Student: The target is a MmcQ/YjbR family DNA-binding protein from Rhizobium: MTDEDLISLALCLPEAAENSHFGTRDFRVRGKIFMTLPGPDFCVVKLTPDQQQMALATMPGDIMAVPGGWGLKGFARLFHHDADHETIRSLVQRAWRNVAPKSMALPEGSAPCRLRRSAANRPHNPRNRRARHHSR

The starting antibody Fv is: VH: QVQLQESGPGLVKPSETLSLTCTVSGYSITSGGMWNWIRQPFGKGLEWMGYINYSGSTNFNPSLKNRVTISRDTSKNQFSLKLSSVTAADTAVYYCARTNPYGLMDYWGQGTTVTVSS VL: DIQMTQSPSSLSASVGDRVTITCRASQDADYEFNWYQQKPGKAPKLLIYYLDVLHSGVPSRFSGSGSGTDYTFTISSLQPEDIATYFCQQKSENTATFGGGTKLEIK

Folding the sequences together gives this model.
Amino acid sequence: MTDEDLISLALCLPEAAENSHFGTRDFRVRGKIFMTLPGPDFCVVKLTPDQQQMALATMPGDIMAVPGGWGLKGFARLFHHDADHETIRSLVQRAWRNVAPKSMALPEGSAPCRLRRSAANRPHNPRNRRARHHSR
Amino acid sequence: QVQLQESGPGLVKPSETLSLTCTVSGYSITSGGMWNWIRQPFGKGLEWMGYINYSGSTNFNPSLKNRVTISRDTSKNQFSLKLSSVTAADTAVYYCARTNPYGLMDYWGQGTTVTVSS
Amino acid sequence: DIQMTQSPSSLSASVGDRVTITCRASQDADYEFNWYQQKPGKAPKLLIYYLDVLHSGVPSRFSGSGSGTDYTFTISSLQPEDIATYFCQQKSENTATFGGGTKLEIK
Repeated sequence: MTDEDLISLALCLPEAAENSHFGTRDFRVRGKIFMTLPGPDFCVVKLTPDQQQMALATMPGDIMAVPGGWGLKGFARLFHHDADHETIRSLVQRAWRNVAPKSMALPEGSAPCRLRRSAANRPHNPRNRRARHHSR
Repeated sequence: QVQLQESGPGLVKPSETLSLTCTVSGYSITSGGMWNWIRQPFGKGLEWMGYINYSGSTNFNPSLKNRVTISRDTSKNQFSLKLSSVTAADTAVYYCARTNPYGLMDYWGQGTTVTVSS
Repeated sequence: DIQMTQSPSSLSASVGDRVTITCRASQDADYEFNWYQQKPGKAPKLLIYYLDVLHSGVPSRFSGSGSGTDYTFTISSLQPEDIATYFCQQKSENTATFGGGTKLEIK
């Protein structure tokens, strides 16, 4: 999954919005961060400790705990360039659920989310028409 | 490759305004990132002073907030620092630096020394 | 806002030694924690970001760790080219704070 696909996935969640903290891109619901992009190789998702342990056990190589106390709180590095797309979708949705108000409806995938234009830079290859656009 | 270069007077009198310019090549300052000023008094640590980002928004170190202004000239691909009411405590090497879209301070200028002296 | 206490302020060690530098933040670090190397007369260079991730081209002898308010930077086997001043940095939402620095010299 590309960074663009991951960002689209996160922004399709109810009331999800892109922001930043000192230049590091983050994704929030009601001001609370559920995912960040702190470097080119992985994203960080805000899982619970139990969710993190399950993911570490079932998806070796796709995920690792963030070092130190953040890892003990369940924060996890997700190697989204190599991981299965449904695995990424599930973990990002769980992270959103962990910080979103309990009254807010869970995403069901019943209506396709449209990409919203954001401050994030979108790669454009002039030799490649919109083929980078995922179609399902 | 992205390059940053500081320029401006090396000597400033007390109570005056210190003014520096950073010229950026290899990357447009409106395409992304945050454009920072950092200073280092001789033999001392680094102090982040503030940034101007690609959209023109600014943030400053609270300890300097009332004295610092950061601006840009997008047509020259430059951003600038003004520090008012300087004293000898403002004598330092001044660096400009880019924070990239991942939040990493990856490119720095070589630094320019500014001495505040009568 | 955030105050950083970096220790020691200076350190002498022999080639091959394990070197440890610490930073203590006045608040729990909810934001990225980074380490920089500054060689004499040069601008700082990013070594480690997001606690323990090595920046491109940084040798594996460098590492970072920490949690809560306490963070460490380690050189597993000191080399002659590691003579520098090392700085920690913590980022908040809209600001950044550097530690006071550790000047590292070879015995």

How does it sit?

Tutor: All structures and binding effects here are model predictions, not laboratory measurements. Numbering is sequential along each chain; H: and L: mark the antibody's heavy and light chains, and unprefixed residues belong to the target.

Phe22, on a target loop, lies among H:Met34, H:Trp48, H:Tyr51, H:Met105, L:Lys91 and L:Ala96. CDR-H3 meets Gly23 and the loop from Pro38 to Pro40. CDR-L2 rests against Phe42 and forms a salt bridge from L:Asp52 to Arg77. Each round is compared with the baseline, the best design so far.

Student: What does H:Gly103Glu, in CDR-H3, do?

Tutor: Predicted affinity is far lower. The glycine makes a backbone-to-backbone hydrogen bond with Gly23, while the variant has no reliable placement. Such a close approach probably leaves little room for a side chain.

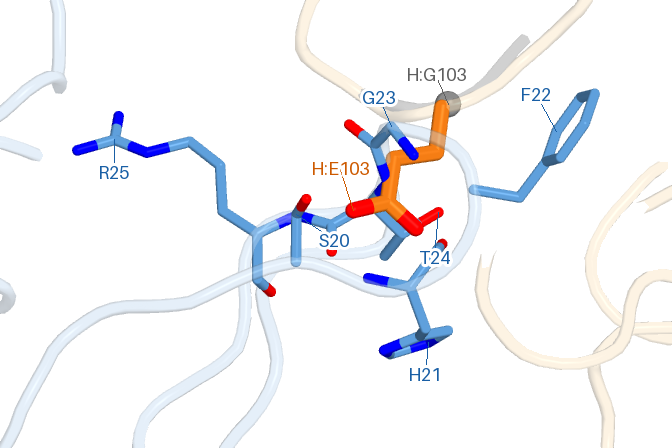
H:Gly103Glu overlaid on the baseline pose near Phe22, Gly23 and Thr24, with the old residue gray, the new one orange and the target blue. The close-ups each come from a single predicted structure, whose polar contacts are dashed; the text follows the consensus of the predictions, so the two can differ.

Student: And H:Thr99Gly, in the same loop?

Tutor: It is a much poorer predicted binder. The threonine only grazes Phe22 and Gly23, yet with glycine the model cannot settle on a complex. Those faint contacts explain little; perhaps the branched side chain steadies the loop.

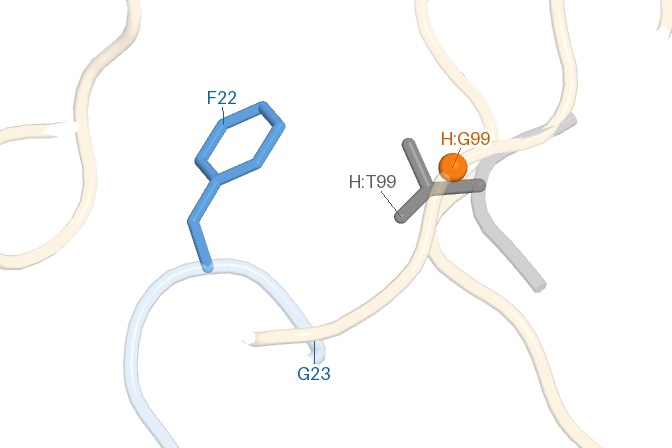
H:Thr99Gly overlaid on the baseline pose beside Phe22 and Gly23.

Student: How does H:Tyr102Phe fare, also in CDR-H3?

Tutor: By the model, it is less likely to bind. The tyrosine lies against Pro38, Gly39 and Pro40, hydrogen-bonds to Asp3, and has a backbone-mediated bond to Thr24. Phenylalanine keeps the ring but yields no dependable pose, suggesting that the hydroxyl helps anchor the loop.

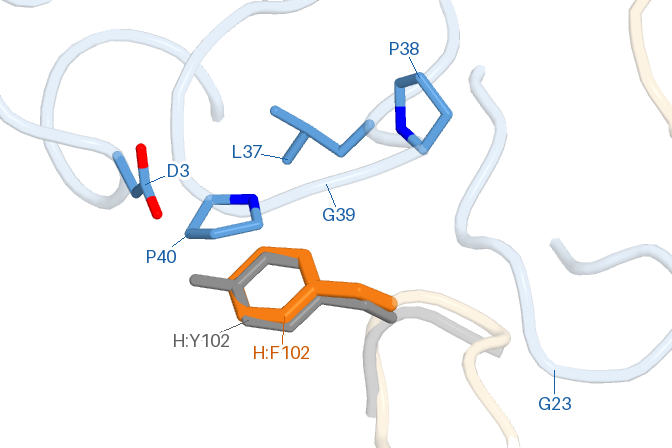
H:Tyr102Phe with Asp3, Pro38, Gly39 and Pro40.

Student: What about L:Lys91Tyr, in CDR-L3?

Tutor: Predicted affinity drops sharply. Lysine lines the space around Phe22 and hydrogen-bonds to Thr24. The variant's placement is uncertain; a broad, rigid ring may not fit where a slender, flexible chain does.

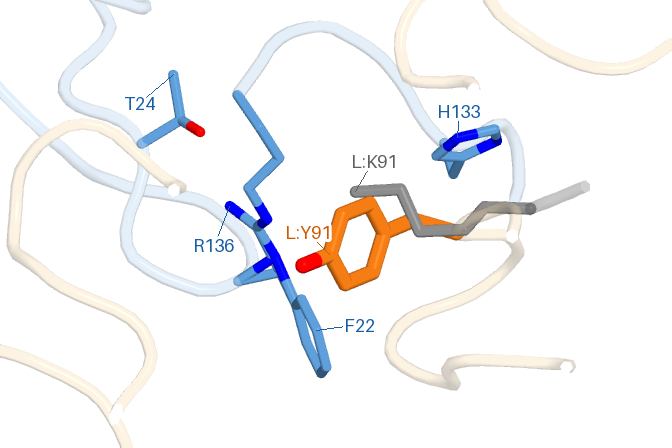
L:Lys91Tyr near Phe22 and Thr24.

Student: What comes of L:Leu51Val, in CDR-L2?

Tutor: This is a better predicted binder, and it becomes the baseline. Leucine only brushes Pro67, whereas valine packs against it. The shorter, branched side chain seems to fit the proline's nonpolar ring more snugly.

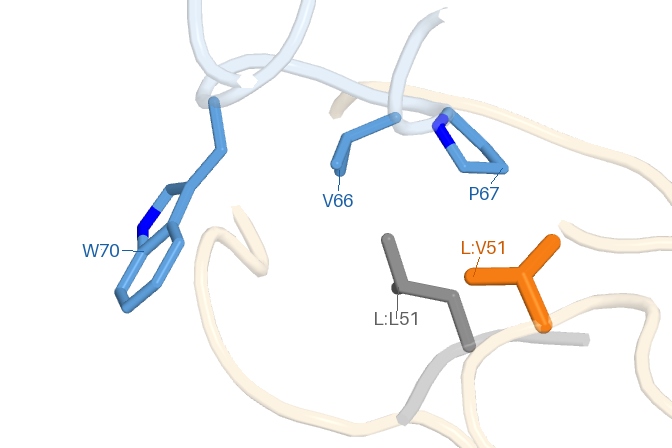
L:Leu51Val beside Val66, Pro67 and Trp70.

Student: And H:Gly103Ala?

Tutor: The model finds it far less likely to bind. The pose with the backbone bond to Gly23 gives way to no clear arrangement. Apparently even a methyl group is too much, or the loop needs a backbone shape that favors glycine.

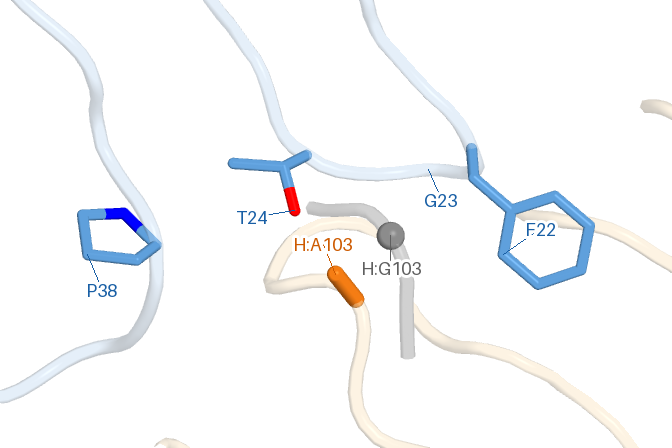
H:Gly103Ala near Phe22, Gly23 and Thr24.

Student: What does L:Val53Met do in CDR-L2?

Tutor: Predicted affinity is higher, so the replacement is carried forward. Valine touches Phe42; the longer methionine reaches Asp41 as well. Nearby, L:Tyr49 gains packing against Pro40 and a hydrogen bond to Asp41.

In exchange, L:Tyr50 loses a backbone-mediated bond to Arg77, L:Lys91 loses its bond to Thr24, and L:Ser67 leaves Gly68. Fuller coverage of the loop around Asp41 plausibly outweighs those losses.

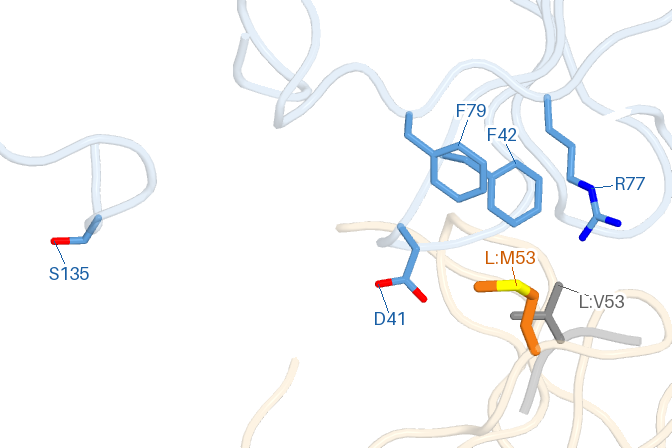
L:Val53Met with Asp41, Phe42, Arg77 and Phe79.

Student: How about L:Tyr31Arg, in CDR-L1?

Tutor: That makes a far poorer predicted binder. Tyrosine rests against His21, and arginine leaves the docking unresolved. The histidine may prefer an aromatic neighbor to a flexible, positively charged one.

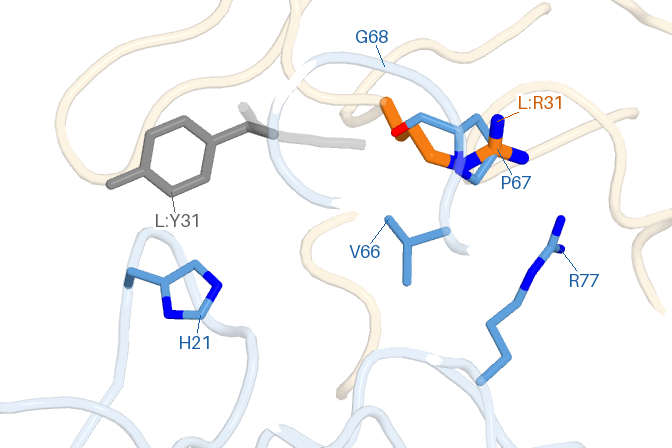
L:Tyr31Arg overlaid on the baseline pose near His21, Pro67 and Arg77.

Student: And L:Asn94Ile, in CDR-L3?

Tutor: Predicted affinity is essentially unchanged, and the baseline keeps asparagine. Both side chains merely skim Phe22, so the added hydrophobic surface probably finds little to cover.

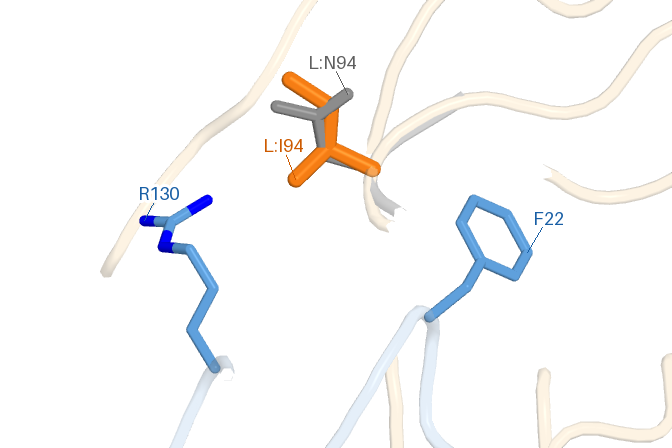
L:Asn94Ile near Phe22 and Arg130, with the baseline binder overlaid on the new pose.

Student: What if H:Asn36Glu, in CDR-H1, comes together with H:Gly103Ala?

Tutor: The pair is much less likely to bind, by the model. In the baseline, the asparagine sits at the fringe of Phe22 and the glycine bonds to Gly23; the variant has no trustworthy pose. The alanine was already very costly alone, so the glutamate's effect cannot be separated out.

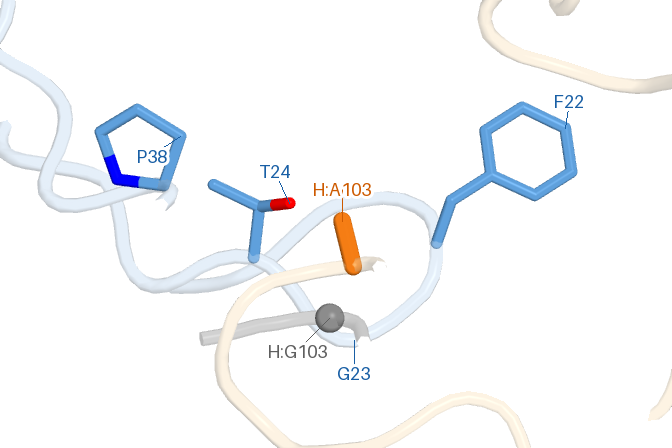
H:Gly103Ala, one of the paired replacements, near Phe22, Gly23 and Thr24.

Student: And H:Tyr102Leu with H:Gly103Asn?

Tutor: Predicted affinity falls steeply. The baseline tyrosine bonds to Asp3 and covers Leu37 through Pro40, while the glycine pairs with Gly23. No convincing complex emerges for the variant. Leucine lacks the hydroxyl and asparagine may crowd the backbone, but their shares are unknown.

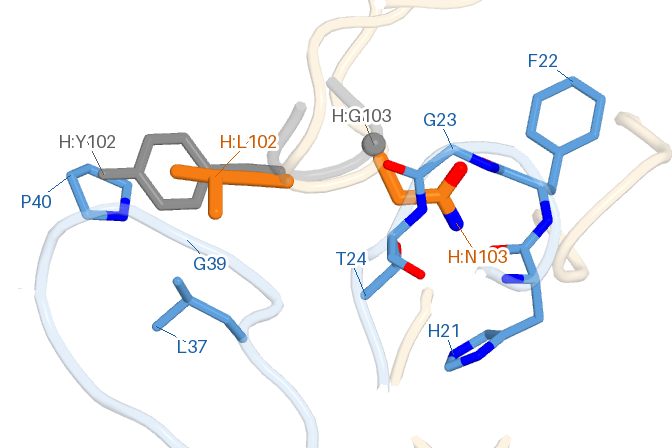
H:Tyr102Leu and H:Gly103Asn overlaid on the baseline pose near Gly23, Thr24, Leu37 and Pro40.

Student: What about combining H:Tyr102Phe with L:Lys91Asp?

Tutor: The result is a much poorer predicted binder, with no well-defined pose. Phenylalanine cannot reproduce the side-chain bond to Asp3, and aspartate puts a short, negative group where lysine lay along Phe22. Phenylalanine alone cost less on an earlier baseline, which hints that aspartate adds harm without proving it.

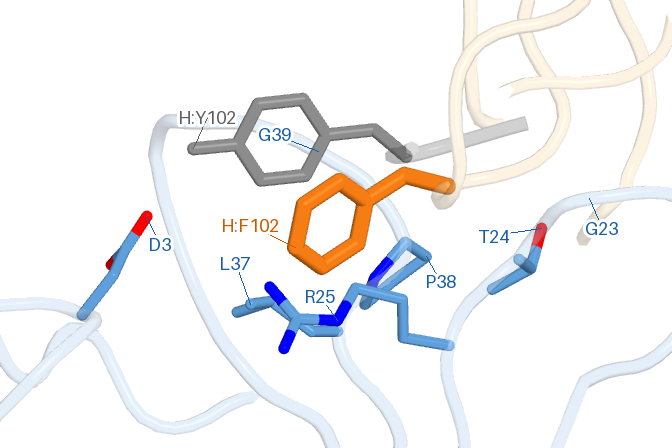
H:Tyr102Phe, one of the paired replacements, overlaid on the baseline pose near Asp3, Leu37 and Pro38.

Student: How does L:Val51Asn turn out?

Tutor: Its predicted affinity is lower, so valine stays. Asparagine still contacts Pro67, and L:Lys91 even regains its bond to Thr24, so the contacts alone do not explain the decline. A polar amide may simply suit the proline ring less than valine does.

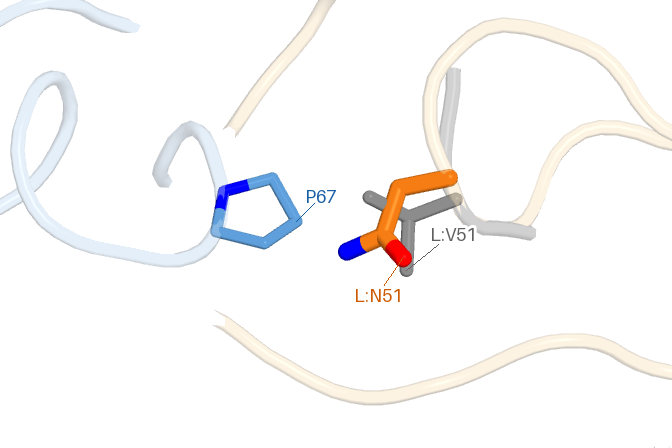
L:Val51Asn beside Pro67.

Student: And H:Tyr102Lys?

Tutor: By the model, binding is far less likely. Lysine makes neither of tyrosine's hydrogen bonds and only glances off Pro38, Gly39 and Pro40. L:Tyr49 also loses Gly39 and Pro40, and H:Met34 loses Gly23.

There are gains: L:Glu32 meets Thr24, L:Tyr50 bonds to Arg77 again, and L:Glu93 forms a salt bridge with Arg28. They apparently cannot make up for the ring's packing and hydrogen bonds.

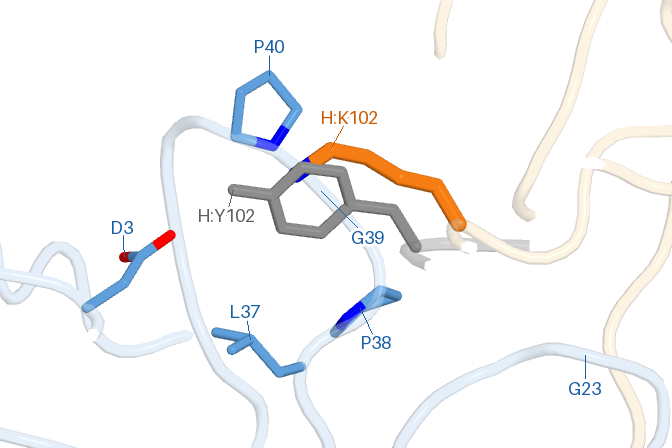
H:Tyr102Lys with Asp3, Pro38, Gly39 and Pro40.

Student: What does H:Tyr102Ser give?

Tutor: A far poorer predicted binder, which the model cannot place with confidence. Serine has a hydroxyl but is presumably too short to reach Asp3 or cover Leu37 through Pro40. The site seems to need ring and hydroxyl together.

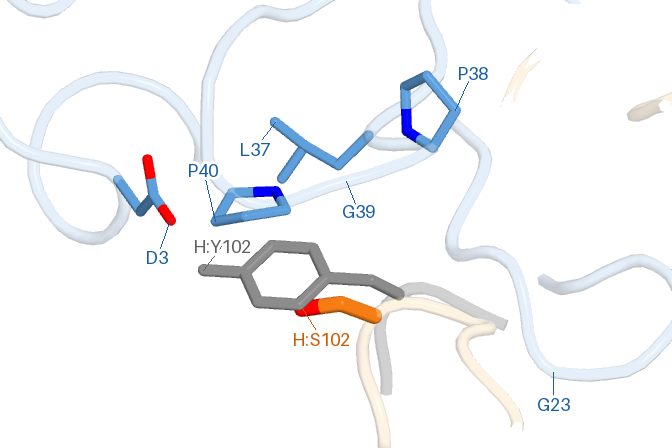
H:Tyr102Ser with Asp3, Leu37, Pro38 and Pro40.

Student: What about H:Pro101Asn, next door in CDR-H3?

Tutor: It is more likely to bind, by the model, and becomes the baseline. Proline sits against Arg25, whereas asparagine only lightly touches Gly23, Thr24, Arg25 and Leu37. The contacts offer no clear reason; removing proline's backbone constraint might let the loop settle better.

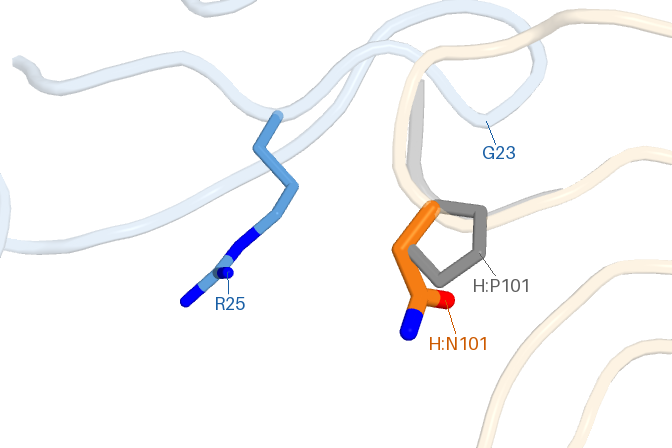
H:Pro101Asn beside Gly23 and Arg25.

Student: And H:Met34Leu, in CDR-H1, together with H:Thr99Val?

Tutor: Predicted affinity rises, and both are kept. Leucine retains methionine's contacts with Phe22 and Gly23. Valine packs against Phe22, which threonine only grazed, although H:Met105 loses contact with that ring. Swapping a hydroxyl for a methyl keeps the branched shape and plausibly suits the aromatic neighbor, but neither replacement is tested alone, so the credit goes to the pair.

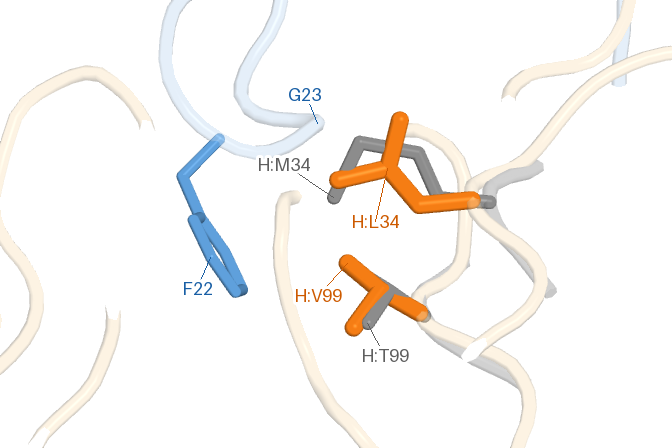
H:Met34Leu and H:Thr99Val around Phe22 and Gly23.

Student: Which design is best overall?

Tutor: The one carrying H:Met34Leu, H:Thr99Val, H:Pro101Asn, L:Leu51Val and L:Val53Met. It is a far better predicted binder than the start, with a confidently modelled interface.

Its sequence is: VH: QVQLQESGPGLVKPSETLSLTCTVSGYSITSGGLWNWIRQPFGKGLEWMGYINYSGSTNFNPSLKNRVTISRDTSKNQFSLKLSSVTAADTAVYYCARVNNYGLMDYWGQGTTVTVSS VL: DIQMTQSPSSLSASVGDRVTITCRASQDADYEFNWYQQKPGKAPKLLIYYVDMLHSGVPSRFSGSGSGTDYTFTISSLQPEDIATYFCQQKSENTATFGGGTKLEIK

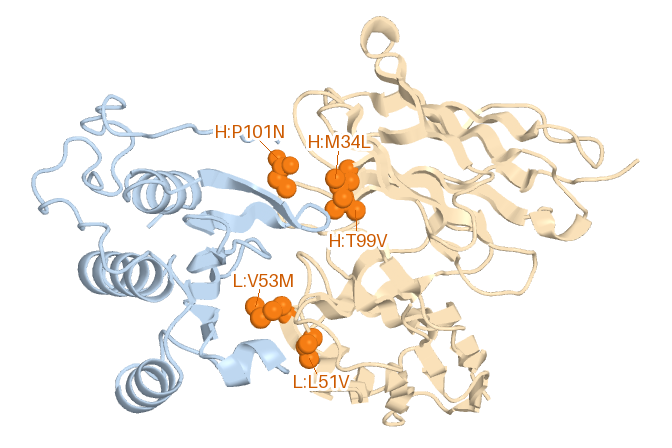
The final complex, with the target pale blue, the binder pale orange and side chains that differ from the start as orange spheres.

Student: So what does this target want from a binder?

Tutor: The predictions favor an aromatic and nonpolar enclosure for Phe22, built from H:Leu34, H:Trp48, H:Tyr51, H:Val99, L:Ala96 and the long chain of L:Lys91. Beside it, they favor H:Gly103 against the backbone of Gly23, and H:Tyr102 covering Leu37 through Pro40 while bonding to Asp3. Asparagine is preferred to proline at H:101.

On the light chain, they favor aromatic L:Tyr31 against His21, compact nonpolar L:Val51 against Pro67, and the reach of L:Met53 toward Asp41 and Phe42. L:Tyr49 bonding to Asp41, L:Tyr50 against Pro38 and Phe42, and L:Asp52 paired with Arg77 also carry the modelled interface, though no round replaces them.

They argue against adding a side chain at H:103, giving up the ring or hydroxyl at H:102, or removing the side chain at H:99. Arginine at L:31, asparagine at L:51 and tyrosine at L:91 are likewise disfavored, and extra hydrophobicity at L:94 brings no predicted gain.